Researcher: How does a small helical protein grip a surface where oily aromatic and leucine side chains lie among lysines, arginines and acids? It has to cover the nonpolar parts without burying charges unpaired. That is the problem posed by this RNase P Rpr2/Rpp21 subunit domain containing protein from Theileria.

The target sequence is: MSAEIDFDNLDSIFTFKSKKYNKPSEKNKFGQRVCFLLKSAQFFSTSNPNLSRFYIKELVEVCEKHLIRLSPKVKRKFCKGCYTYFVQGLNSHTTEPPDPVNNSDTNRSKTVKGNLAFLTCLMCTRTRAYPYKT

The starting 90-residue minibinder is: MVNKKLTREEAEKFIEIFMDYLRNGNKDDAEFLKEAIDLGIRYFKAALSEEDYEKLKKRYLEEAEKHPDDPEKLKEIIKEFLEEVLELFE

A model of the two together, with the target as the first chain:
Amino acid sequence: MSAEIDFDNLDSIFTFKSKKYNKPSEKNKFGQRVCFLLKSAQFFSTSNPNLSRFYIKELVEVCEKHLIRLSPKVKRKFCKGCYTYFVQGLNSHTTEPPDPVNNSDTNRSKTVKGNLAFLTCLMCTRTRAYPYKT
Amino acid sequence: MVNKKLTREEAEKFIEIFMDYLRNGNKDDAEFLKEAIDLGIRYFKAALSEEDYEKLKKRYLEEAEKHPDDPEKLKEIIKEFLEEVLELFE
Repeated sequence: MSAEIDFDNLDSIFTFKSKKYNKPSEKNKFGQRVCFLLKSAQFFSTSNPNLSRFYIKELVEVCEKHLIRLSPKVKRKFCKGCYTYFVQGLNSHTTEPPDPVNNSDTNRSKTVKGNLAFLTCLMCTRTRAYPYKT
Repeated sequence: MVNKKLTREEAEKFIEIFMDYLRNGNKDDAEFLKEAIDLGIRYFKAALSEEDYEKLKKRYLEEAEKHPDDPEKLKEIIKEFLEEVLELFE
């Protein structure tokens, strides 16, 4: 299970694409709406998955309308294709390859990039890659 | 459209989450309260028939639009909406 969403820290959940909306009042206004939709989707994810998917769809629409960028941690909580809220071991699968995929012959930098991890939605089979660091 | 009617426990959880949203927002701001009514009603769009959803909009959202600068009236509308939510779901 990845880290839990910290609903008391809105900066960990989203940012605005435009600096002119970074006022605290606008952050709280949209933050509470985003949190409402996320909490609802999470609660209904097992008992009423269709309703949970509706809330994630609403969340995505709100973010697109108001130019909100969800953090990577939050985006990994749901499927971008079918809007399923992910519950560990039930409707999603995460694979992390055991070996680095990168070519180690490059001498440009001492910084080592990690492998990719794959998050698969078991409901619609859509797969998304994200960085996995060693 | 969602085919499953919400259980009483699900309705009570919705109310808990919605009340937390109200508490953390600016509950004395009429614009916030009107937006909260809209959000709360749209929450049920997937759970209700199109006919029942439109009745809910007419009863609460259109009424809220008549009182755009009256936070106390908007709070009364929210209370009535939440009471109906409990009646709609068993």

Modeller: Every structure and outcome here is computed, with nothing measured in an assay. Each mutant is built on the best design so far and compared with it. Mutated residues are the binder's, and the partners they touch are the target's.

Researcher: Take Val2His/Glu10Ser/Lys13Met/Lys45Trp. Val2 grazes target Asn48 and Asn50. In the first helix, Glu10 lies against Phe43 and Phe44 and hydrogen-bonds to Ser47, while Lys13 rests on Phe43. Lys45 has no lasting partner.

Modeller: Predicted binding is weaker, with no reliable bound arrangement. Serine may cover the phenylalanines less well, but any of the mutations could be responsible.

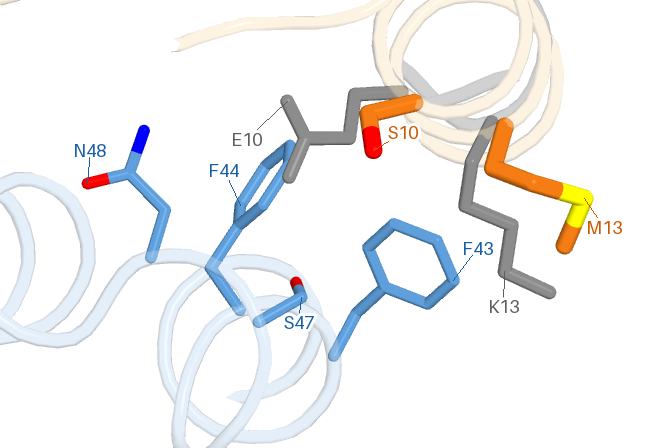
Glu10Ser and Lys13Met near target Phe43, Phe44 and Ser47, with old side chains gray, new ones orange and target residues blue. Only one of the repeated predictions is pictured each time, with dashes for its possible hydrogen bonds; some don't hold up in repeat predictions, and the text doesn't count them.

Researcher: What about Phe18Val/Arg42Leu? Phe18 touches target Phe36, and Arg42, in the second helix, forms a salt bridge with Glu58.

Modeller: This is expected to reduce affinity, and the binder's placement is uncertain. Removing an aromatic ring and a charge pair together could plausibly loosen both helices.

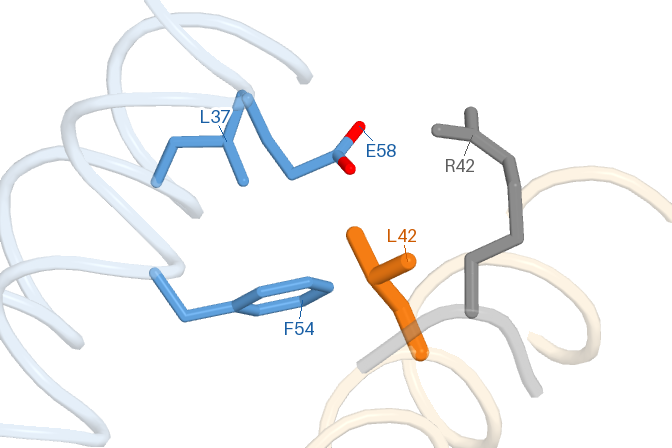
Arg42Leu with target Leu37, Phe54 and Glu58.

Researcher: And Leu6Trp/Phe18Val? Leu6, in a loop, brushes target Phe44, Asn48 and Leu51, and Phe18 still meets Phe36.

Modeller: The predicted effect is strongly negative, again without a trustworthy complex. The recurrence of Phe18Val casts suspicion on it, though the bulky tryptophan may add its own cost.

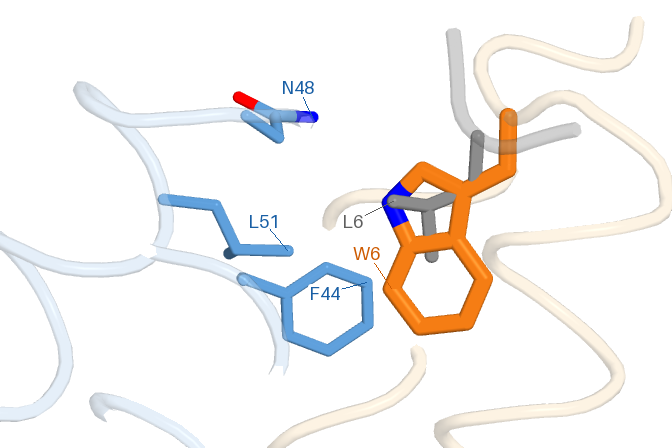
Leu6Trp with target Phe44, Asn48 and Leu51.

Researcher: Consider Phe14Tyr/Ile17Val/Asp20Ser/Glu35Met. Phe14 and Ile17 lean on target Phe36, with Ile17 also reaching Lys39. Asp20 pairs with Lys39, and Glu35 with Lys29 and Arg33.

Modeller: Predicted binding is much weaker, and no dependable structure emerges. Stripping acids from opposite a basic helix may hurt, as may disturbing the fit around Phe36. The starting design stays.

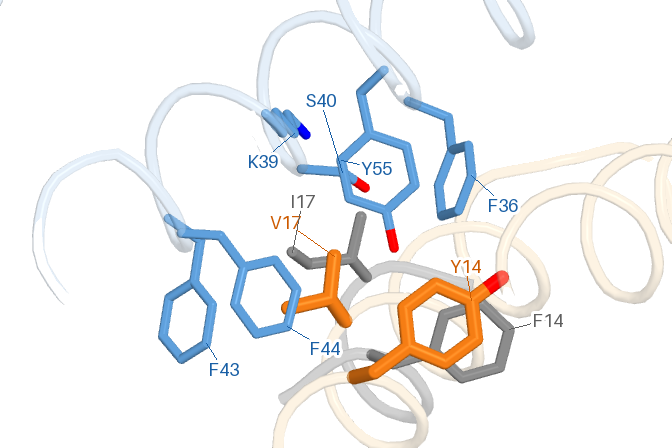
Phe14Tyr and Ile17Val with target Phe36, Lys39, Phe43 and Phe44.

Researcher: How does Asn24Lys/Leu39Trp fare? Asn24 touches target Gln32 and makes a backbone hydrogen bond with Asn28. Leu39 sits against Arg33 and Phe36.

Modeller: It is predicted to improve binding and becomes the best design so far. Lys24 keeps those contacts and adds a salt bridge to target Asp8, despite approaching the like-charged Lys39. Trp39 lies against Arg33, and an indole suits arginine's flat, charged group. Either could supply the gain.

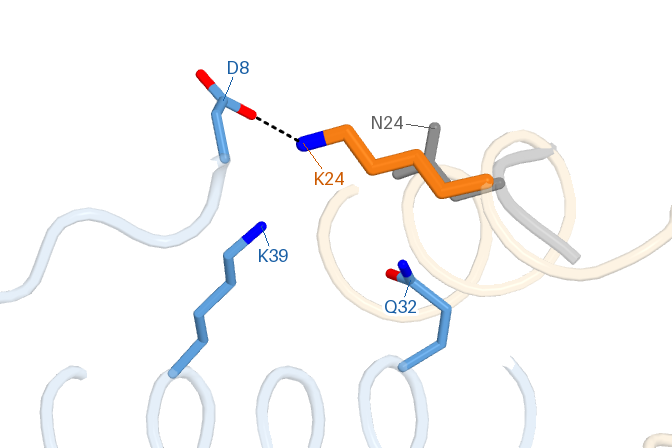
Asn24Lys with target Asp8, Gln32 and Lys39.

Researcher: What of Phe18Gln/Asp20Glu, where Phe18 contacts target Phe36 and Asp20 pairs with Lys39?

Modeller: Affinity is expected to fall sharply. Gln18 still touches Phe36 and Glu20 keeps the salt bridge, but binder Lys24 loses its bond to Asn28. My inference is that a polar amide is a poor substitute for a ring beside Phe36, though it isn't isolated.

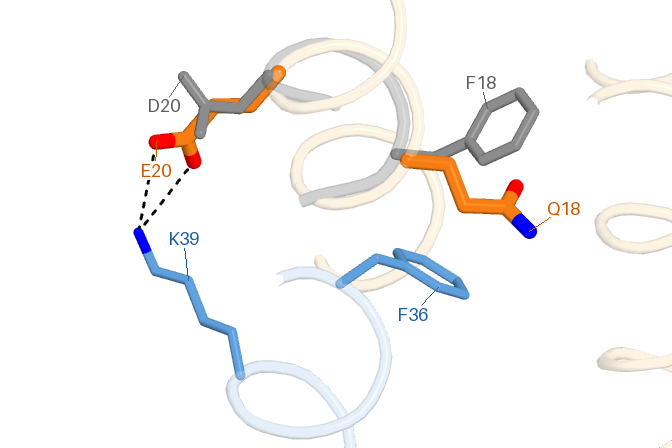
Phe18Gln and Asp20Glu with target Phe36 and Lys39.

Researcher: Take Tyr21His/Arg42Asn. Tyr21 spans target Gln32, Arg33 and Phe36, and Arg42 pairs with Glu58.

Modeller: The predicted effect is negative. His21 hydrogen-bonds to Gln32 and Lys39 but leaves Arg33, while Asn42 hardly reaches Glu58. Binder Glu35 also loses its bridge to Arg33. The new hydrogen bonds apparently don't offset what is lost.

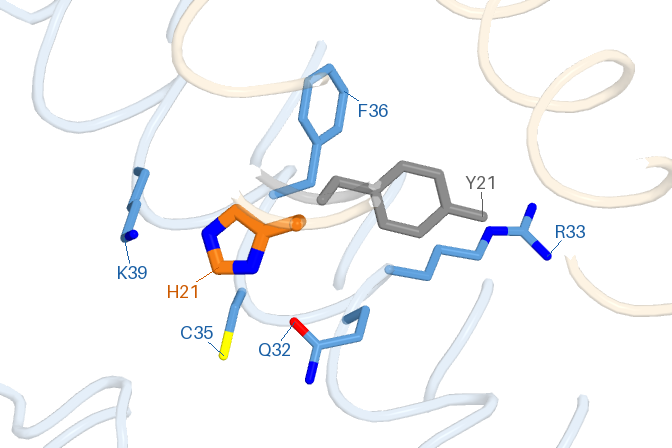
Tyr21His with target Gln32, Arg33, Phe36 and Lys39.

Researcher: And Lys4Ser/Tyr21Thr? Lys4 skims target Ser47 and Asn48 from a loop, and Tyr21 has the same partners as before.

Modeller: Predicted binding is essentially unchanged, so neither is kept. Ser4 has no stable partner, and Thr21 retains Gln32 and Phe36. The ring at 21 seems dispensable, which shifts suspicion in the previous mutant toward Arg42Asn.

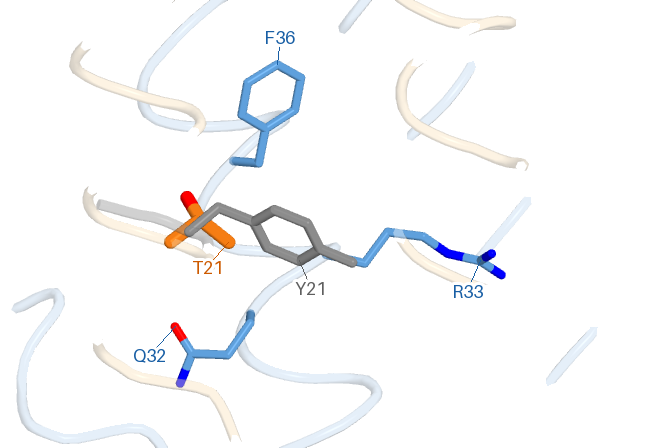
Tyr21Thr with target Gln32, Arg33 and Phe36.

Researcher: What about Lys24His/Glu35Tyr? Lys24 engages target Asp8, Asn28 and Gln32 and lies near Lys39. Glu35 now pairs with Arg33.

Modeller: This is predicted to impair binding severely, leaving no credible docked position. Histidine is shorter and mostly neutral, and tyrosine is bulky and uncharged, so both salt bridges probably go.

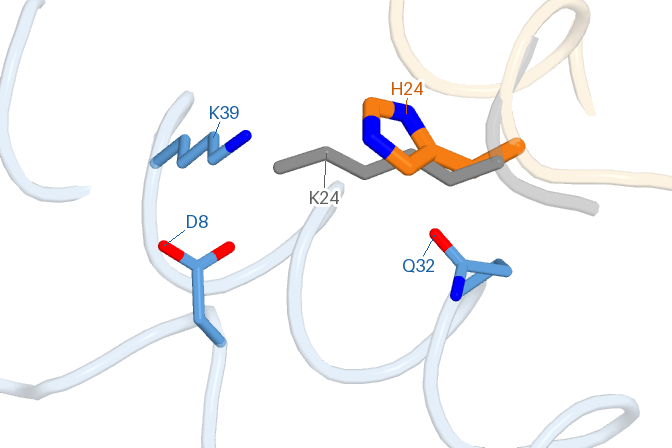
Lys24His with target Asp8, Gln32 and Lys39.

Researcher: Consider Ile17Val/Tyr43Phe. Ile17 touches target Phe36, Lys39 and Phe43. Tyr43 meets Phe36, Leu37 and Glu58, with a backbone hydrogen bond to Tyr55.

Modeller: The predicted effect is large and negative. Val17 loses Phe43. Phe43 of the binder gives up that hydrogen bond and moves toward target Phe44, Leu51 and Tyr55, while binder Phe14 loses Ser40, Phe44 and Tyr55. Small chemical changes seem to rearrange the central packing.

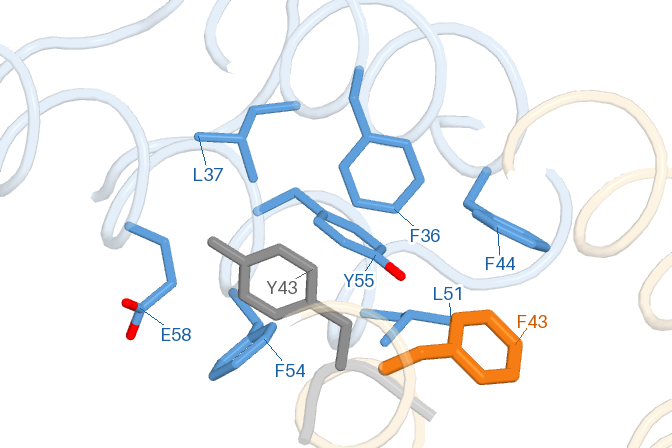
Tyr43Phe with target Phe36, Leu37, Phe44, Leu51 and Tyr55.

Researcher: How about Ile17Leu/Tyr43Met, replacing the same residues with the same contacts?

Modeller: That is expected to enhance affinity, and both mutations are carried forward. Leu17 touches target Phe36, Lys39 and Ser40. Met43 keeps Phe36, Leu37 and the backbone bond to Tyr55, and binder Trp39 gains Leu37. Flexible methionine may fit where phenylalanine shifts away, and leucine preserves bulk that valine lacks. Their shares can't be separated.

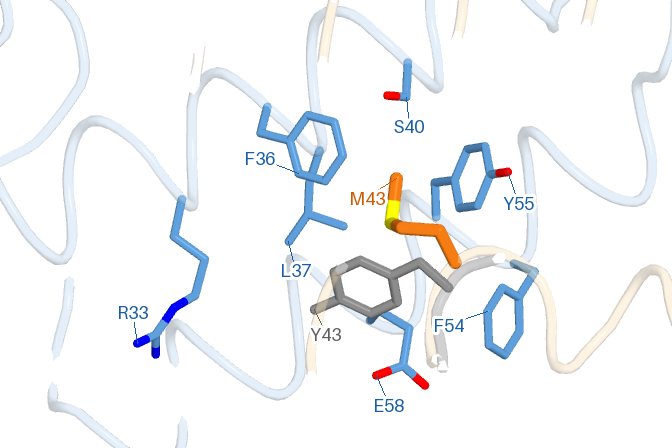
Tyr43Met with target Phe36, Leu37, Tyr55 and Glu58.

Researcher: What does Glu10Thr/Arg42His do? Glu10 contacts target Phe43, Phe44 and Ser47, and Arg42 pairs with Glu58.

Modeller: Predicted binding is weaker. Thr10 keeps the phenylalanines but drops the Ser47 hydrogen bond. His42 touches Phe54 and hydrogen-bonds to Glu58 in place of the salt bridge. Losing either side chain's charge might matter.

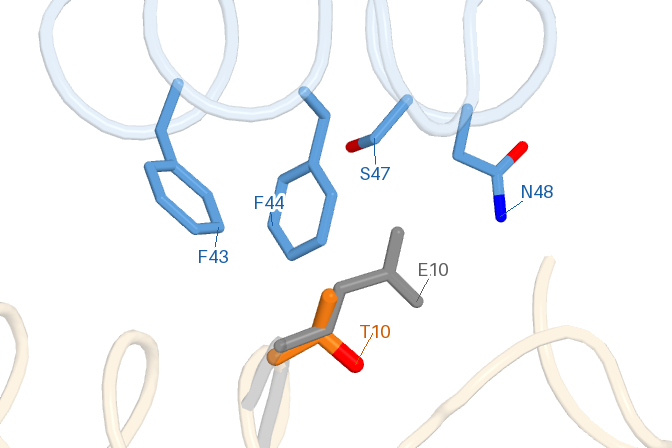
Glu10Thr with target Phe43, Phe44 and Ser47.

Researcher: Take Glu10Asp/Asp20Glu/Ala46Pro/Ala47Phe. Glu10 has those same partners, Asp20 pairs with target Lys39, Ala46 touches Phe54, and Ala47 touches Leu51.

Modeller: The predicted effect is positive, making this the best design so far. Phe47 reaches target Phe44 and Leu51, and Pro46 covers Leu51 and Phe54. Glu20 keeps its bridge, while Asp10 retains only Phe44. Fuller coverage of the nonpolar patch is a plausible cause. The gain comes without the Ser47 hydrogen bond or binder Arg42's bridge to Glu58, so neither looks essential.

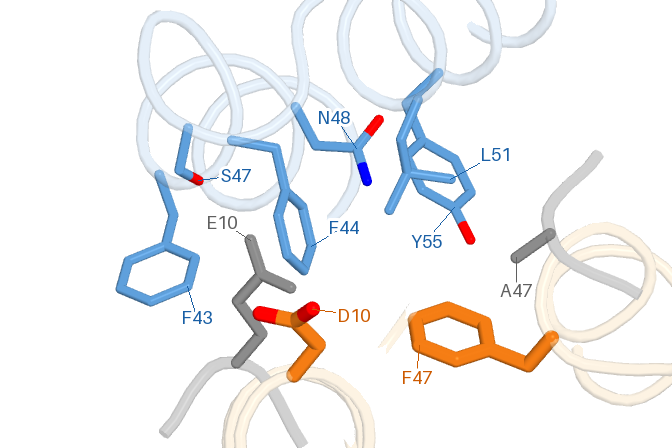
Glu10Asp and Ala47Phe with target Phe43, Phe44, Ser47 and Leu51.

Researcher: And Phe14Val/Trp39Phe? Phe14 now meets target Phe36, Ser40, Phe44 and Tyr55. Trp39 meets Arg33, Phe36 and Leu37.

Modeller: The predicted effect is neutral, so the design stands. Val14 loses Ser40 but keeps its aromatic neighbours, and binder Phe39 keeps the tryptophan's partners. Smaller nonpolar side chains appear adequate here.

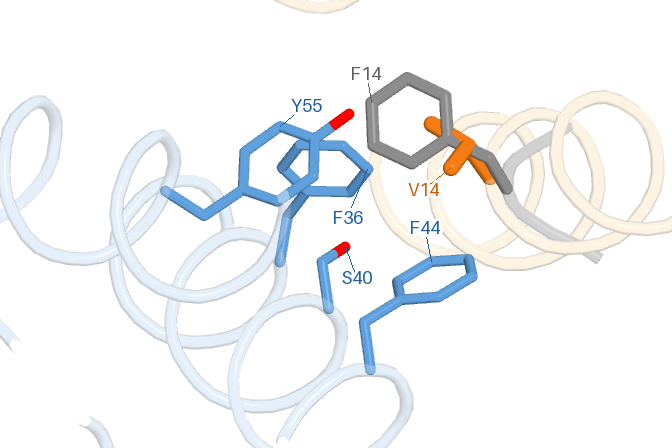
Phe14Val with target Phe36, Ser40, Phe44 and Tyr55.

Researcher: What about Phe14Val/Gly25Ile? Phe14 sits as before, and Gly25 makes a backbone hydrogen bond with target Asn28.

Modeller: Expected affinity stays about level, and neither is adopted. Val14 behaves the same way, while Ile25 trades the hydrogen bond for contact with Gln32, perhaps an even exchange.

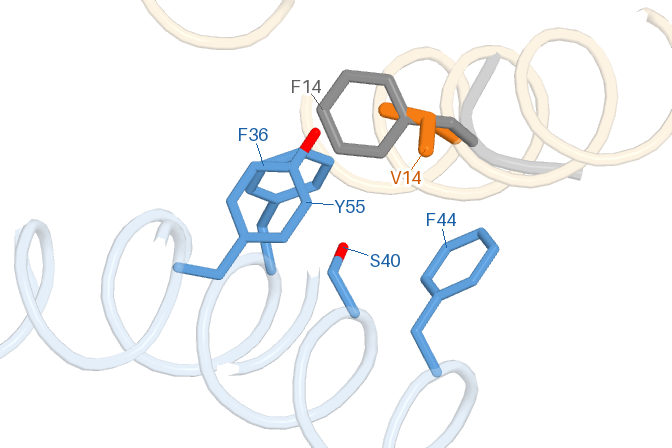
Phe14Val amid target Phe36, Ser40, Phe44 and Tyr55.

Researcher: Consider Lys13Asp/Glu35Ser. Lys13 rests on target Phe43, and Glu35 now pairs with Lys29.

Modeller: Predicted binding hardly changes, so these are left out. Asp13 still touches Phe43, Ser35 hydrogen-bonds to Arg33, and binder Arg42 regains Glu58. An acid at 35 seems optional here, so the earlier methionine and tyrosine mutants may have suffered from bulk or from their other mutations.

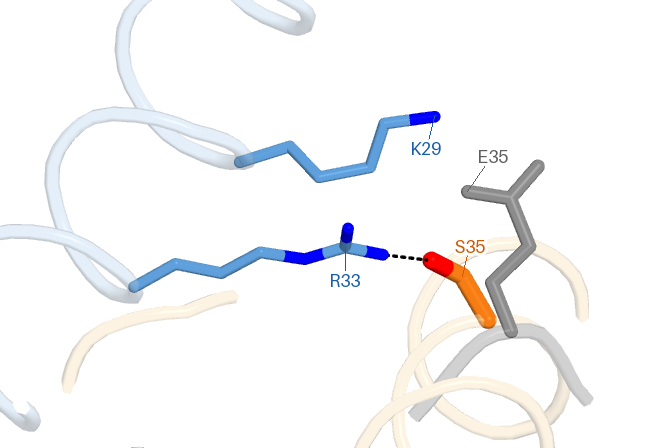
Glu35Ser with target Lys29 and Arg33.

Researcher: How does Phe18Tyr/Phe47Gly fare? Phe18 contacts target Phe36, and Phe47 contacts Phe44 and Leu51.

Modeller: It is expected to reduce affinity greatly. Tyr18 keeps Phe36, but Gly47 holds no partner, and binder Phe14 loses Ser40 and Tyr55. Glycine probably uncovers the nonpolar patch and may destabilize the helix.

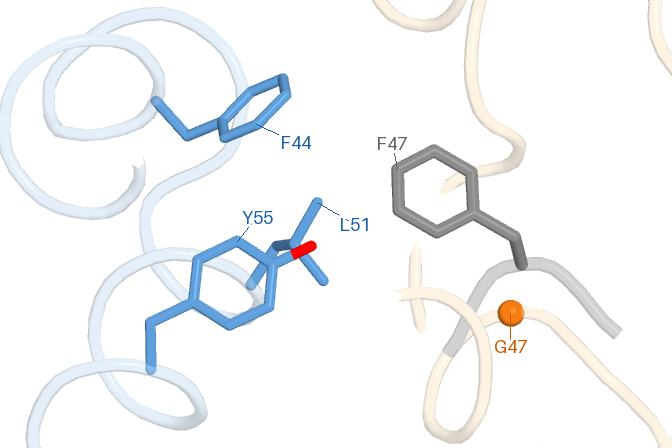
Phe47Gly with target Phe44, Leu51 and Tyr55.

Researcher: And Phe18Tyr/Trp39Tyr, with Phe18 against target Phe36 and Trp39 against Arg33, Phe36 and Leu37?

Modeller: Predicted binding is about the same, and the design stays. Both tyrosines keep their predecessors' contacts. Since Tyr18 is tolerated here, Phe47Gly is the likely cause of the previous drop.

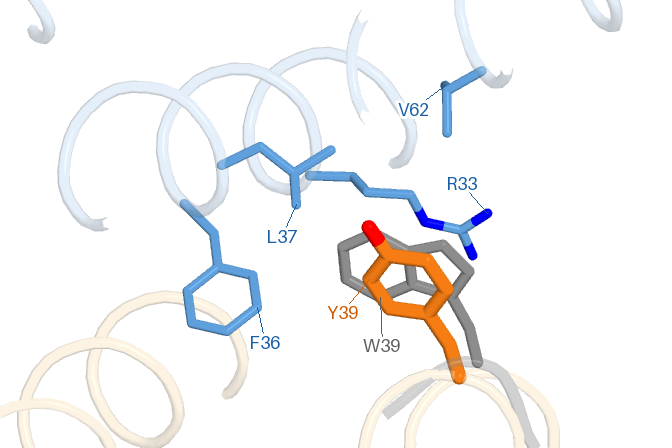
Trp39Tyr with target Arg33, Phe36 and Leu37.

Researcher: What about Met1Val/Lys4Gln? Met1 has no regular partner, and Lys4 only brushes target Asn48.

Modeller: No appreciable change in affinity is predicted. Val1 stays free, while Gln4 touches Asn48 and hydrogen-bonds to the backbone of Ser47. Such an exposed loop contact probably adds little, and neither mutation is kept.

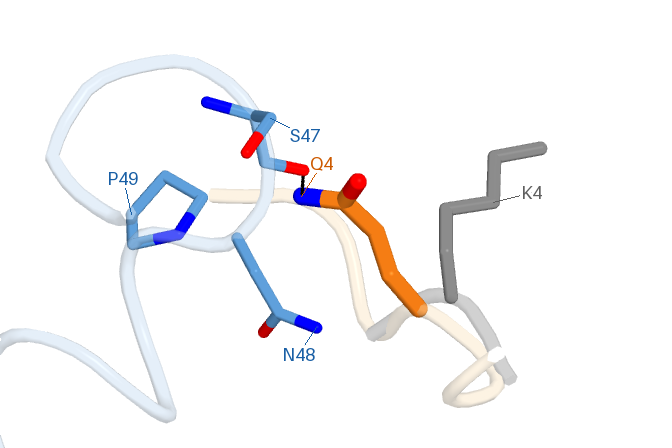
Lys4Gln with target Ser47, Asn48 and Pro49.

Researcher: Which design comes out best overall?

Modeller: The one carrying Glu10Asp/Ile17Leu/Asp20Glu/Asn24Lys/Leu39Trp/Tyr43Met/Ala46Pro/Ala47Phe. Its predicted binding is much stronger than the starting design's, and its interface is modelled with confidence.

Its sequence is: MVNKKLTREDAEKFIELFMEYLRKGNKDDAEFLKEAIDWGIRMFKPFLSEEDYEKLKKRYLEEAEKHPDDPEKLKEIIKEFLEEVLELFE

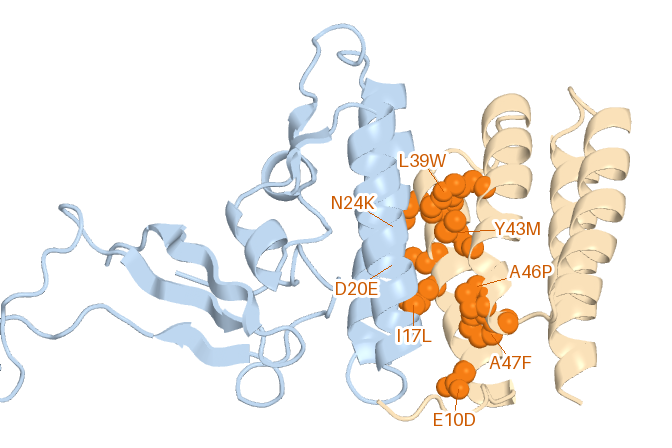
The final complex, with the target pale blue, the binder pale orange and side chains that differ from the start as orange spheres.

Researcher: So what does this target want from a binder?

Modeller: The predictions favor nonpolar coverage around target Phe36: leucine at binder position 17, phenylalanine or tyrosine at 18, methionine at 43, and phenylalanine or valine at 14. An aromatic ring at 39 suits target Arg33 and Leu37, while Pro46 and Phe47 cover the patch formed by target Phe44, Leu51 and Phe54.

At the edges, they favor lysine at 24 facing target Asp8, an acid at 20 facing Lys39, and an acid at 10. Keeping Arg42 looks prudent, although its salt bridge comes and goes. Positions 1, 4, 13, 21 and 25 tolerate some change, and 35 accepts serine.

They argue against glycine at 47, valine or glutamine at 18, valine at 17, phenylalanine at 43, and bulky uncharged residues at 35. Every mutant combines mutations, so these preferences remain inferences.